Student: The target is the pyridoxamine 5'-phosphate oxidase N-terminal domain-containing protein from the Parcubacteria group.

Target sequence: MNNKSKEEALDFLMSQKGGVISTVSNNQPHSAYVFYDADEDFSVYFGTVIESNKHSNIQENNKVAFVVQTVNPPKTIQIRGEAFEVKDTEVLKNALANYVDIAKDQIKNSAPVTKIDAHGNLILYKIKPNWIKWSDFSGSGEGLVGTILLGDSR

Starting nanobody, numbered sequentially along the chain: EVQLVESGGGLVQPGGSLRLSCAASGFKISHFAVAWFRQAPGKEREGVSGINQGYGNIYYADSVKGRFTISSDNAKNTVYLQMNSLRPEDTAVYYCARARFRFWGIVSESNMKYWGKGTLVTVSS

The predicted pose of the binder on its target:
Amino acid sequence: MNNKSKEEALDFLMSQKGGVISTVSNNQPHSAYVFYDADEDFSVYFGTVIESNKHSNIQENNKVAFVVQTVNPPKTIQIRGEAFEVKDTEVLKNALANYVDIAKDQIKNSAPVTKIDAHGNLILYKIKPNWIKWSDFSGSGEGLVGTILLGDSR
Amino acid sequence: EVQLVESGGGLVQPGGSLRLSCAASGFKISHFAVAWFRQAPGKEREGVSGINQGYGNIYYADSVKGRFTISSDNAKNTVYLQMNSLRPEDTAVYYCARARFRFWGIVSESNMKYWGKGTLVTVSS
């Protein structure tokens, strides 16, 4: 994927609020919508609760898929990678405060995501990407597709 | 490299107005939360206002709510702070900062990674 396509993919990832995470347990896939944060290396951060299927599935098998898409404009980013629990105290404090703000907004809007309260059920995961596919069908994009391989050692 | 350059400070009478600008380079202001802080002489640096375009969140400290307005121009990669009804207590060096991540939950120094050099605002008769 060239630098322009990489910048467009990052622009899209940084502009959206939520996406779908896919996890697996005992050969059974699960998908759920999550709010996420991201950084400049396409790592994706999302919060969940100890009791969730996402949490238990990742503890068994940390290979995950993540997708964000819009219909208008028709754009999609697909990420495969491995999920790792985030233990950095400052990152956790920031993420918890952010989820409390999101939860306040969701009470008003009835958004269909896992609710995290301020008092101790947050588990934060980082998805380290090893494969990224970017698709853009918005006019001149002509279905622009790029793949990034982010790990050589497998 | 990430840089933040503040401008628009100066001397103004009480009740007056100033508009501060934060010109950003090395990142897009639409990708990361950006905030204004200020530090008065002998005081700790405090958060004034912040903007997070990802979720569309805007923060104002209680002391400036209703008088200050934060805004952005993505084409110029610049964040603005419109300061109206200025008071002597608003006298400070004003700093622009970029958050560590796309979002923040708390507008505080520990959540900021990059800082500008600041611009002085003096409100005096």

Tutor: The structures and effects on binding are all computed by a prediction model, so they are presumably reasonable guesses, but none is measured.

Student: The first design has S30I in CDR1 and F103R in CDR3. The binder's S30 has no stable target contact, while F103 rests against target Y36, D37 and N98. What happens?

Tutor: The pair is predicted to weaken binding. I30 also finds no steady partner. R103 hydrogen-bonds to the backbone of target K17 and Y36, but its positive charge sits near that of K17, which may be unfavorable. The binder's Y55 also loses its contacts. We keep the starting design.

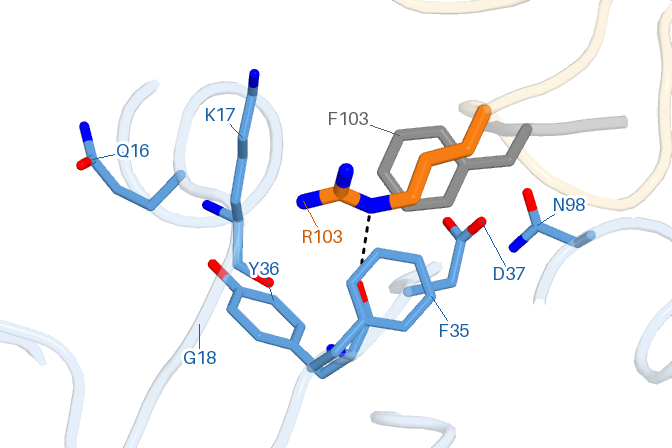
F103R near target K17, Y36 and D37, with the old side chain gray, the new one orange and target residues blue. Only one of the repeated predictions is pictured each time, with dashes for its possible hydrogen bonds; only those that persist from model to model count as bonds in the text.

Student: What about F32Q with F101D? F32, in CDR1, lies against target M14 and E40, and F101, in CDR3, against target D37, Y45 and V91.

Tutor: These are predicted to weaken binding greatly, and the nanobody can no longer be placed reliably. Two aromatic surfaces are gone, and an aspartate beside target D37 would plausibly be repelled.

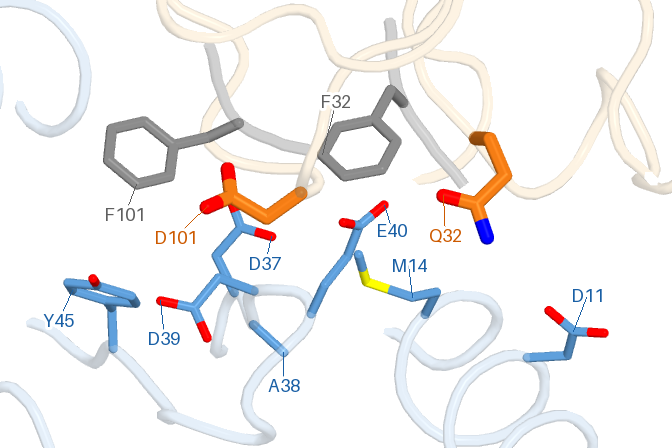
F101D and F32Q, with target M14, D37, E40 and Y45.

Student: Next come Y55R in CDR2 and R102H in CDR3. Y55 touches target K17 and I102. R102 hydrogen-bonds to the backbone of target L13, M14, Q16 and Y36, and forms a salt bridge with D37.

Tutor: The prediction is weaker binding. R55 only grazes the target. H102 keeps hydrogen bonds to target M14 and D37 but loses the others and the salt bridge. Histidine is probably too short, and too seldom charged, to serve that cluster of backbone oxygens.

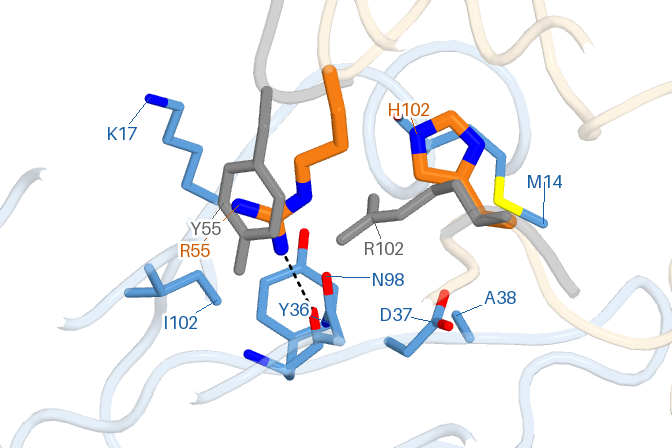
R102H and Y55R, with target M14, K17, D37 and I102.

Student: And F103E with G105P, both in CDR3? F103 sits on target Y36, D37 and N98, and the backbone of G105 hydrogen-bonds to target N94.

Tutor: Predicted binding weakens sharply, with no trustworthy pose to inspect. Glutamate would bring a negative charge toward target D37, while proline stiffens the loop and has no backbone NH to donate. Either could be responsible.

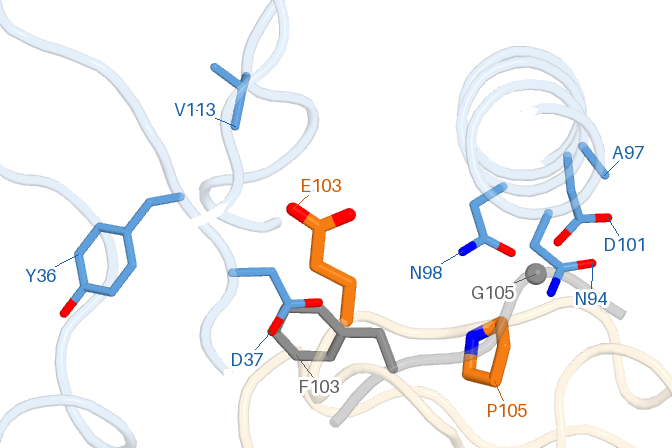
F103E and G105P, with target Y36, D37, N94 and N98.

Student: Suppose we combine R102Y and F103Y, changing the arginine that bonds to the target's backbone and the ring beside target Y36 and D37.

Tutor: That is predicted to weaken binding severely, and the pose is again uncertain. A bulky, neutral tyrosine seems a poor substitute for a flexible cation, though the extra hydroxyl at 103 may also matter. The starting design remains the best so far.

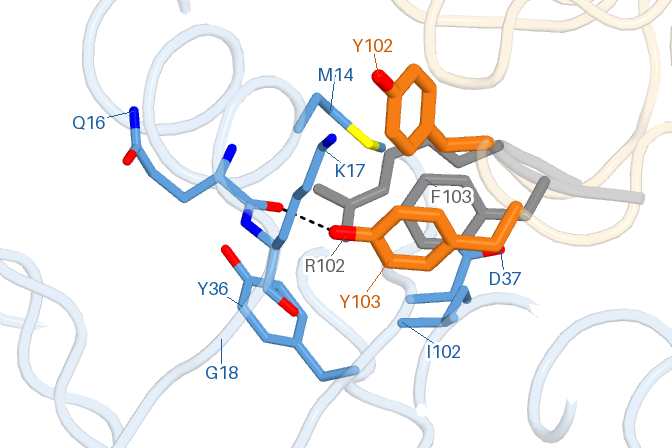
R102Y and F103Y, with target M14, Q16, Y36 and D37.

Student: What does N111L do alone? This CDR3 asparagine touches only target N94.

Tutor: It is predicted to strengthen binding. L111 spreads across target E90, V91 and N94, probably because leucine suits the valine and the nonpolar parts of its neighbors on that helix. Elsewhere a few contacts go, but the binder's N57, S108 and K113 gain polar links to target D101, E90 and E40, respectively. This becomes the best design so far.

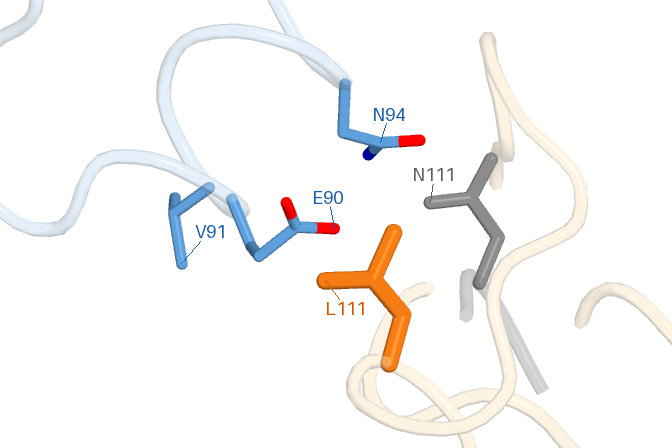
N111L beside target E90, V91 and N94.

Student: On that design, consider R100Y and G105Q in CDR3. R100 hydrogen-bonds to target Y45, close to the positive K126. The G105 backbone bonds to target N94 and N98.

Tutor: Together they are predicted to weaken binding. Y100 touches target V91 and Q105 bonds to target D101, but the old hydrogen bonds disappear. Glycine may be what lets the loop lie close to the helix, so relieving a possible charge repulsion at 100 need not pay off.

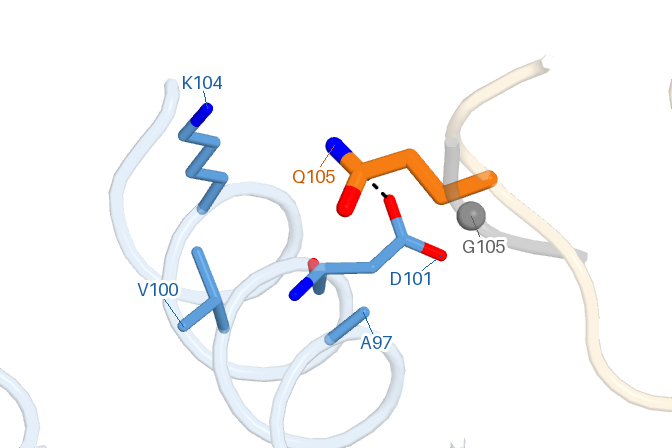
G105Q near target A97 and D101, with the old binder laid onto the new pose.

Student: How about S108D with the reversal L111N? S108, in CDR3, hydrogen-bonds to target E90, and L111 covers target E90, V91 and N94.

Tutor: Binding is predicted to weaken a great deal. Both new residues merely brush the helix, and the binder's G105 and I106 lose their backbone bonds to target N94. Giving up leucine probably costs something, and target E90 may repel the aspartate as well. We keep S108 and L111.

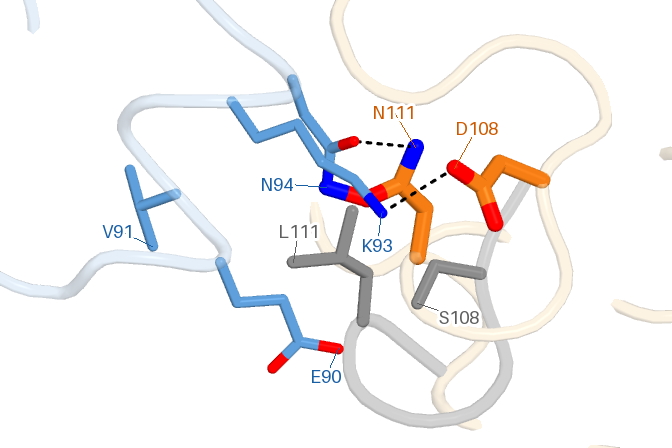
L111N and S108D, with target E90, V91, K93 and N94.

Student: Now F32Y and R102K. F32 rests on target M14, and R102 still has its backbone hydrogen bonds and its salt bridge to target D37.

Tutor: The model predicts stronger binding, so both mutations join N111L in the best design so far. Y32 stays on target M14. K102 lacks the salt bridge but bonds to the backbone of target L13, Q16 and D37, and also to Y36. The binder's W104 gains contacts with target D37. A slimmer cation may let the loop settle better, but the tyrosine could share the credit.

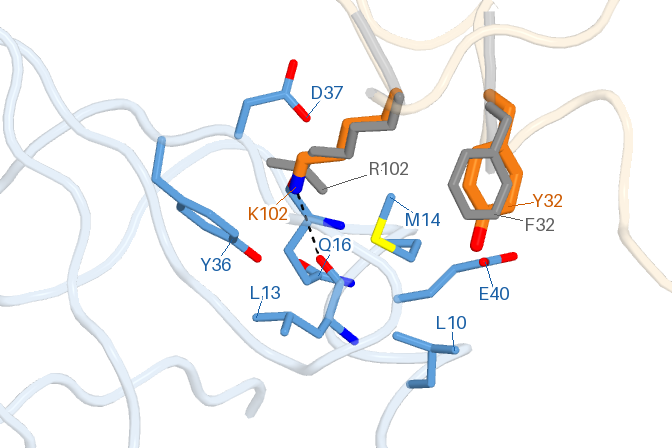
R102K and F32Y, with target L13, M14, Q16, Y36 and D37.

Student: What follows from G54Q with S108I? The backbone of G54, in CDR2, hydrogen-bonds to target K17, and S108 bonds to target E90.

Tutor: Weaker binding is predicted. Q54 skims target M14 through K17, and I108 leans on target N94. Both original hydrogen bonds are lost, as is the one from the binder's F103 to target D37. The cost may come from a shift of the loops, and cannot be assigned to either mutation.

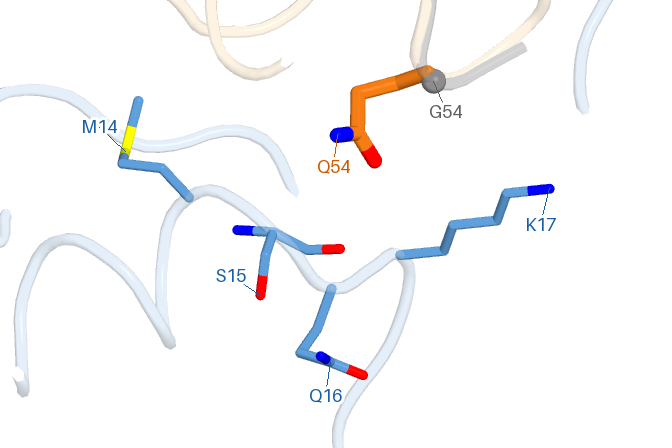
G54Q beside target M14, S15, Q16 and K17.

Student: And F101Y with G105P? F101 lies on target D37, Y45 and V91, while the G105 backbone bonds to target N94.

Tutor: This design is predicted to weaken binding substantially. Y101 keeps target D37 and Y45 but loses V91. P105 hardly reaches the helix, and the binder's R100 and W104 lose hydrogen bonds too. Proline is a likely culprit, since it cannot donate a backbone hydrogen bond, although it is not isolated here.

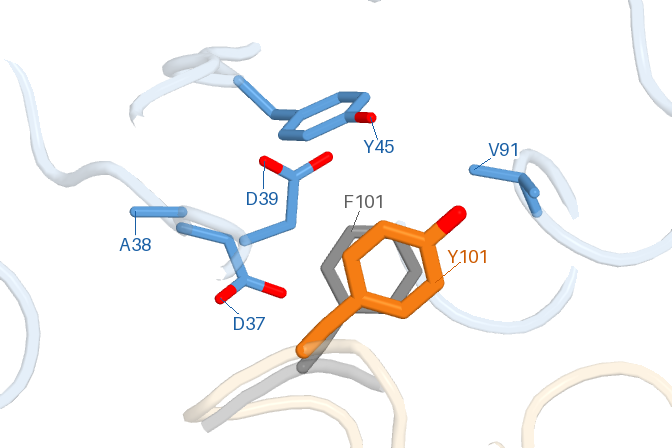
F101Y among target D37, D39, Y45 and V91.

Student: What about N57R alone? In the best design so far, this CDR2 residue only just reaches target N98.

Tutor: Predicted binding is essentially unchanged. R57 forms salt bridges with target D101 and D105, while the binder's W104 loses its bond to target N98. Salt bridges may gain little when water already satisfies both partners. We keep N57.

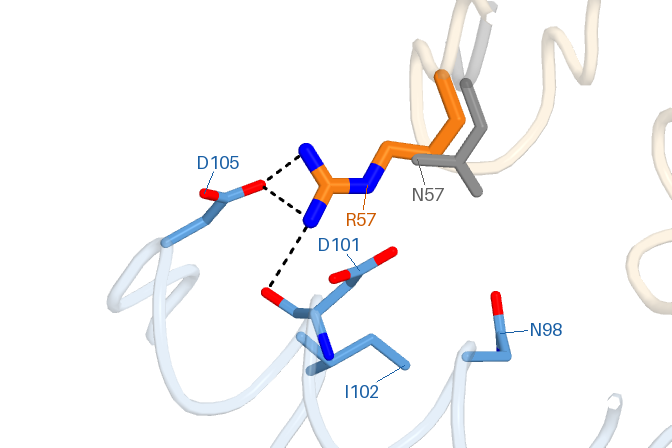
N57R near target N98, D101, I102 and D105.

Student: Then Y55L with W104L. Y55 touches target K17 and I102. W104, in CDR3, has extensive contacts with target D37, Y45, V91, N94, A95, N98 and L124.

Tutor: The pair is predicted to strengthen binding and is carried forward in the best design so far. L55 nestles against target F35, N98 and I102, a largely hydrophobic patch suited to leucine. The binder's F103 also reaches target F35, and N57 regains target D101. L104 makes only faint contact, and the contacts do not explain why losing the tryptophan is tolerated. Perhaps its neighbors fit better with the extra room.

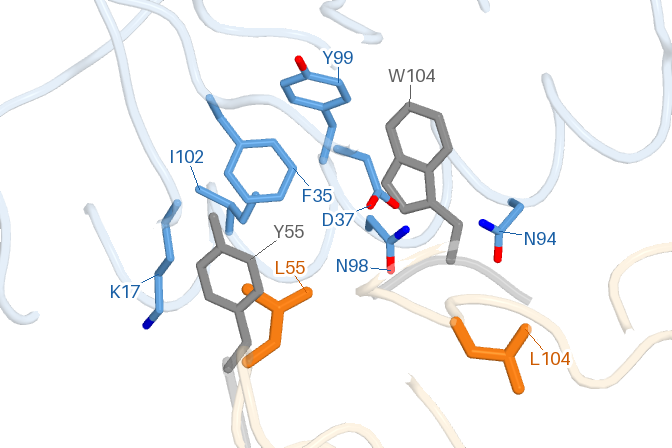
W104L and Y55L, with target F35, D37, N94, N98 and I102.

Student: On this background, how do G54Q and N57R fare together? G54 bonds to target K17 through its backbone, and N57 to target D101.

Tutor: They leave predicted binding about level. Q54 bonds to the backbone of target M14 and touches S15, while R57 simply rests against target D101. The new contacts seem to offset the lost ones, and neither mutation is kept.

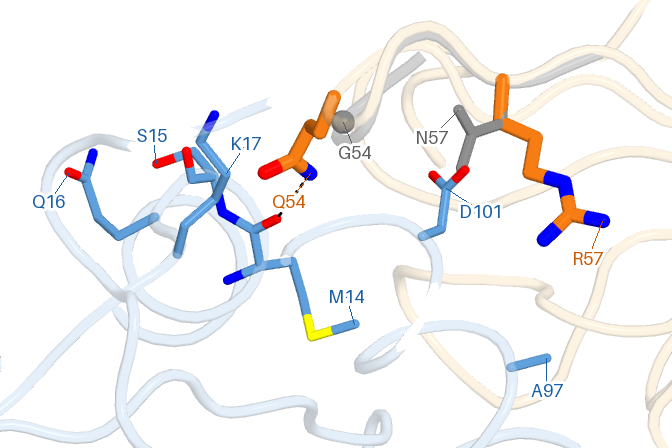
G54Q and N57R, with target M14, S15, K17 and D101.

Student: And G54Q by itself, at the glycine bonded to target K17?

Tutor: No real change in binding is predicted. Q54 retains that backbone bond and adds contacts with target M14 and S15. Their benefit may be balanced by the cost of immobilizing a flexible side chain. G54 stays.

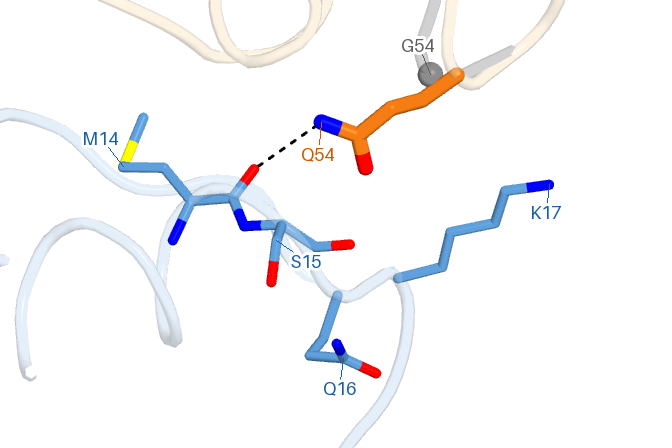
G54Q with target M14, S15, Q16 and K17.

Student: What about H31N with S108I? H31, in CDR1, hydrogen-bonds to target D11 and lies against D11, M14 and S15. S108 bonds to target E90.

Tutor: Binding is predicted to stay much the same. N31 preserves the bond to target D11 and still touches M14 and S15. I108 rests on target E90, whose hydrogen bond passes to the binder's S110, which may compensate. Neither mutation is adopted.

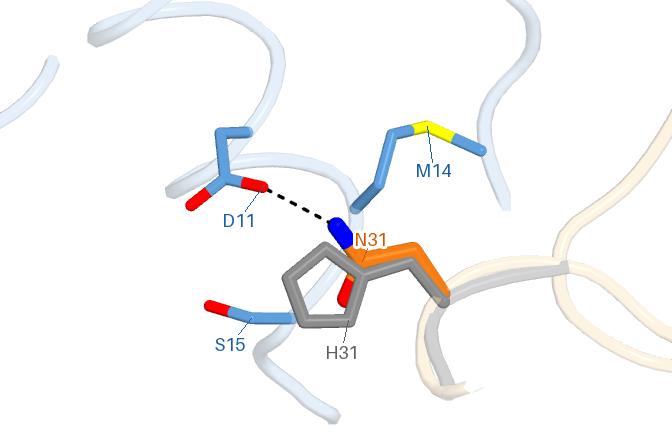
H31N beside target D11, M14 and S15.

Student: Which design is best overall?

Tutor: The one with F32Y, Y55L, R102K, W104L and N111L. It is predicted to strengthen binding greatly over the start, and its modelled interface is confident.

Its sequence: EVQLVESGGGLVQPGGSLRLSCAASGFKISHYAVAWFRQAPGKEREGVSGINQGLGNIYYADSVKGRFTISSDNAKNTVYLQMNSLRPEDTAVYYCARARFKFLGIVSESLMKYWGKGTLVTVSS

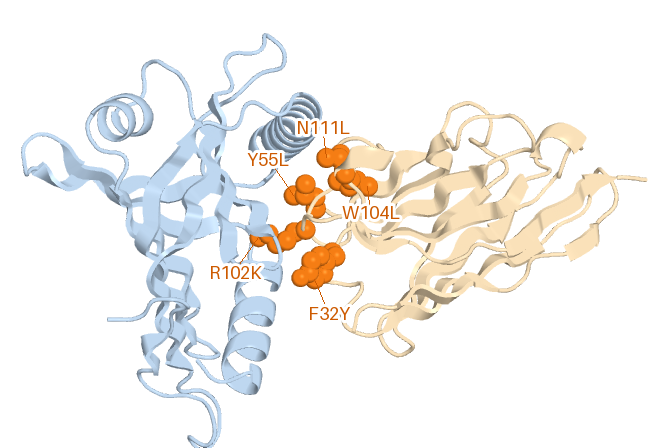
The whole final complex, with the target pale blue, the binder pale orange and side chains that differ from the start as orange spheres.

Student: So what does this target want from a binder?

Tutor: The predictions favor an interface led by CDR3. At binder position 102 they favor a long, flexible cation reaching the backbone of target L13, Q16 and Y36, flanked by phenylalanines at 101 and 103 around target D37. Glycine at 105 appears to keep the loop close to target N94 and N98. Leucine at 111, beside target V91, is the one gain isolated by a single mutation. Leucine at 55, against target F35 and I102, is favored along with leucine at 104, and an aromatic ring at 32 covers target M14.

Around this core, binder K28 pairs with target D11, R100 with target D39, and R98 and K113 with target E40. Extra polar contacts from binder 54 and 57 bring no predicted gain. Judging from paired mutations, the predictions argue against acidic residues facing target D37 or E90, arginine at binder 103 near target K17, rings at 102, and proline or glutamine at 105.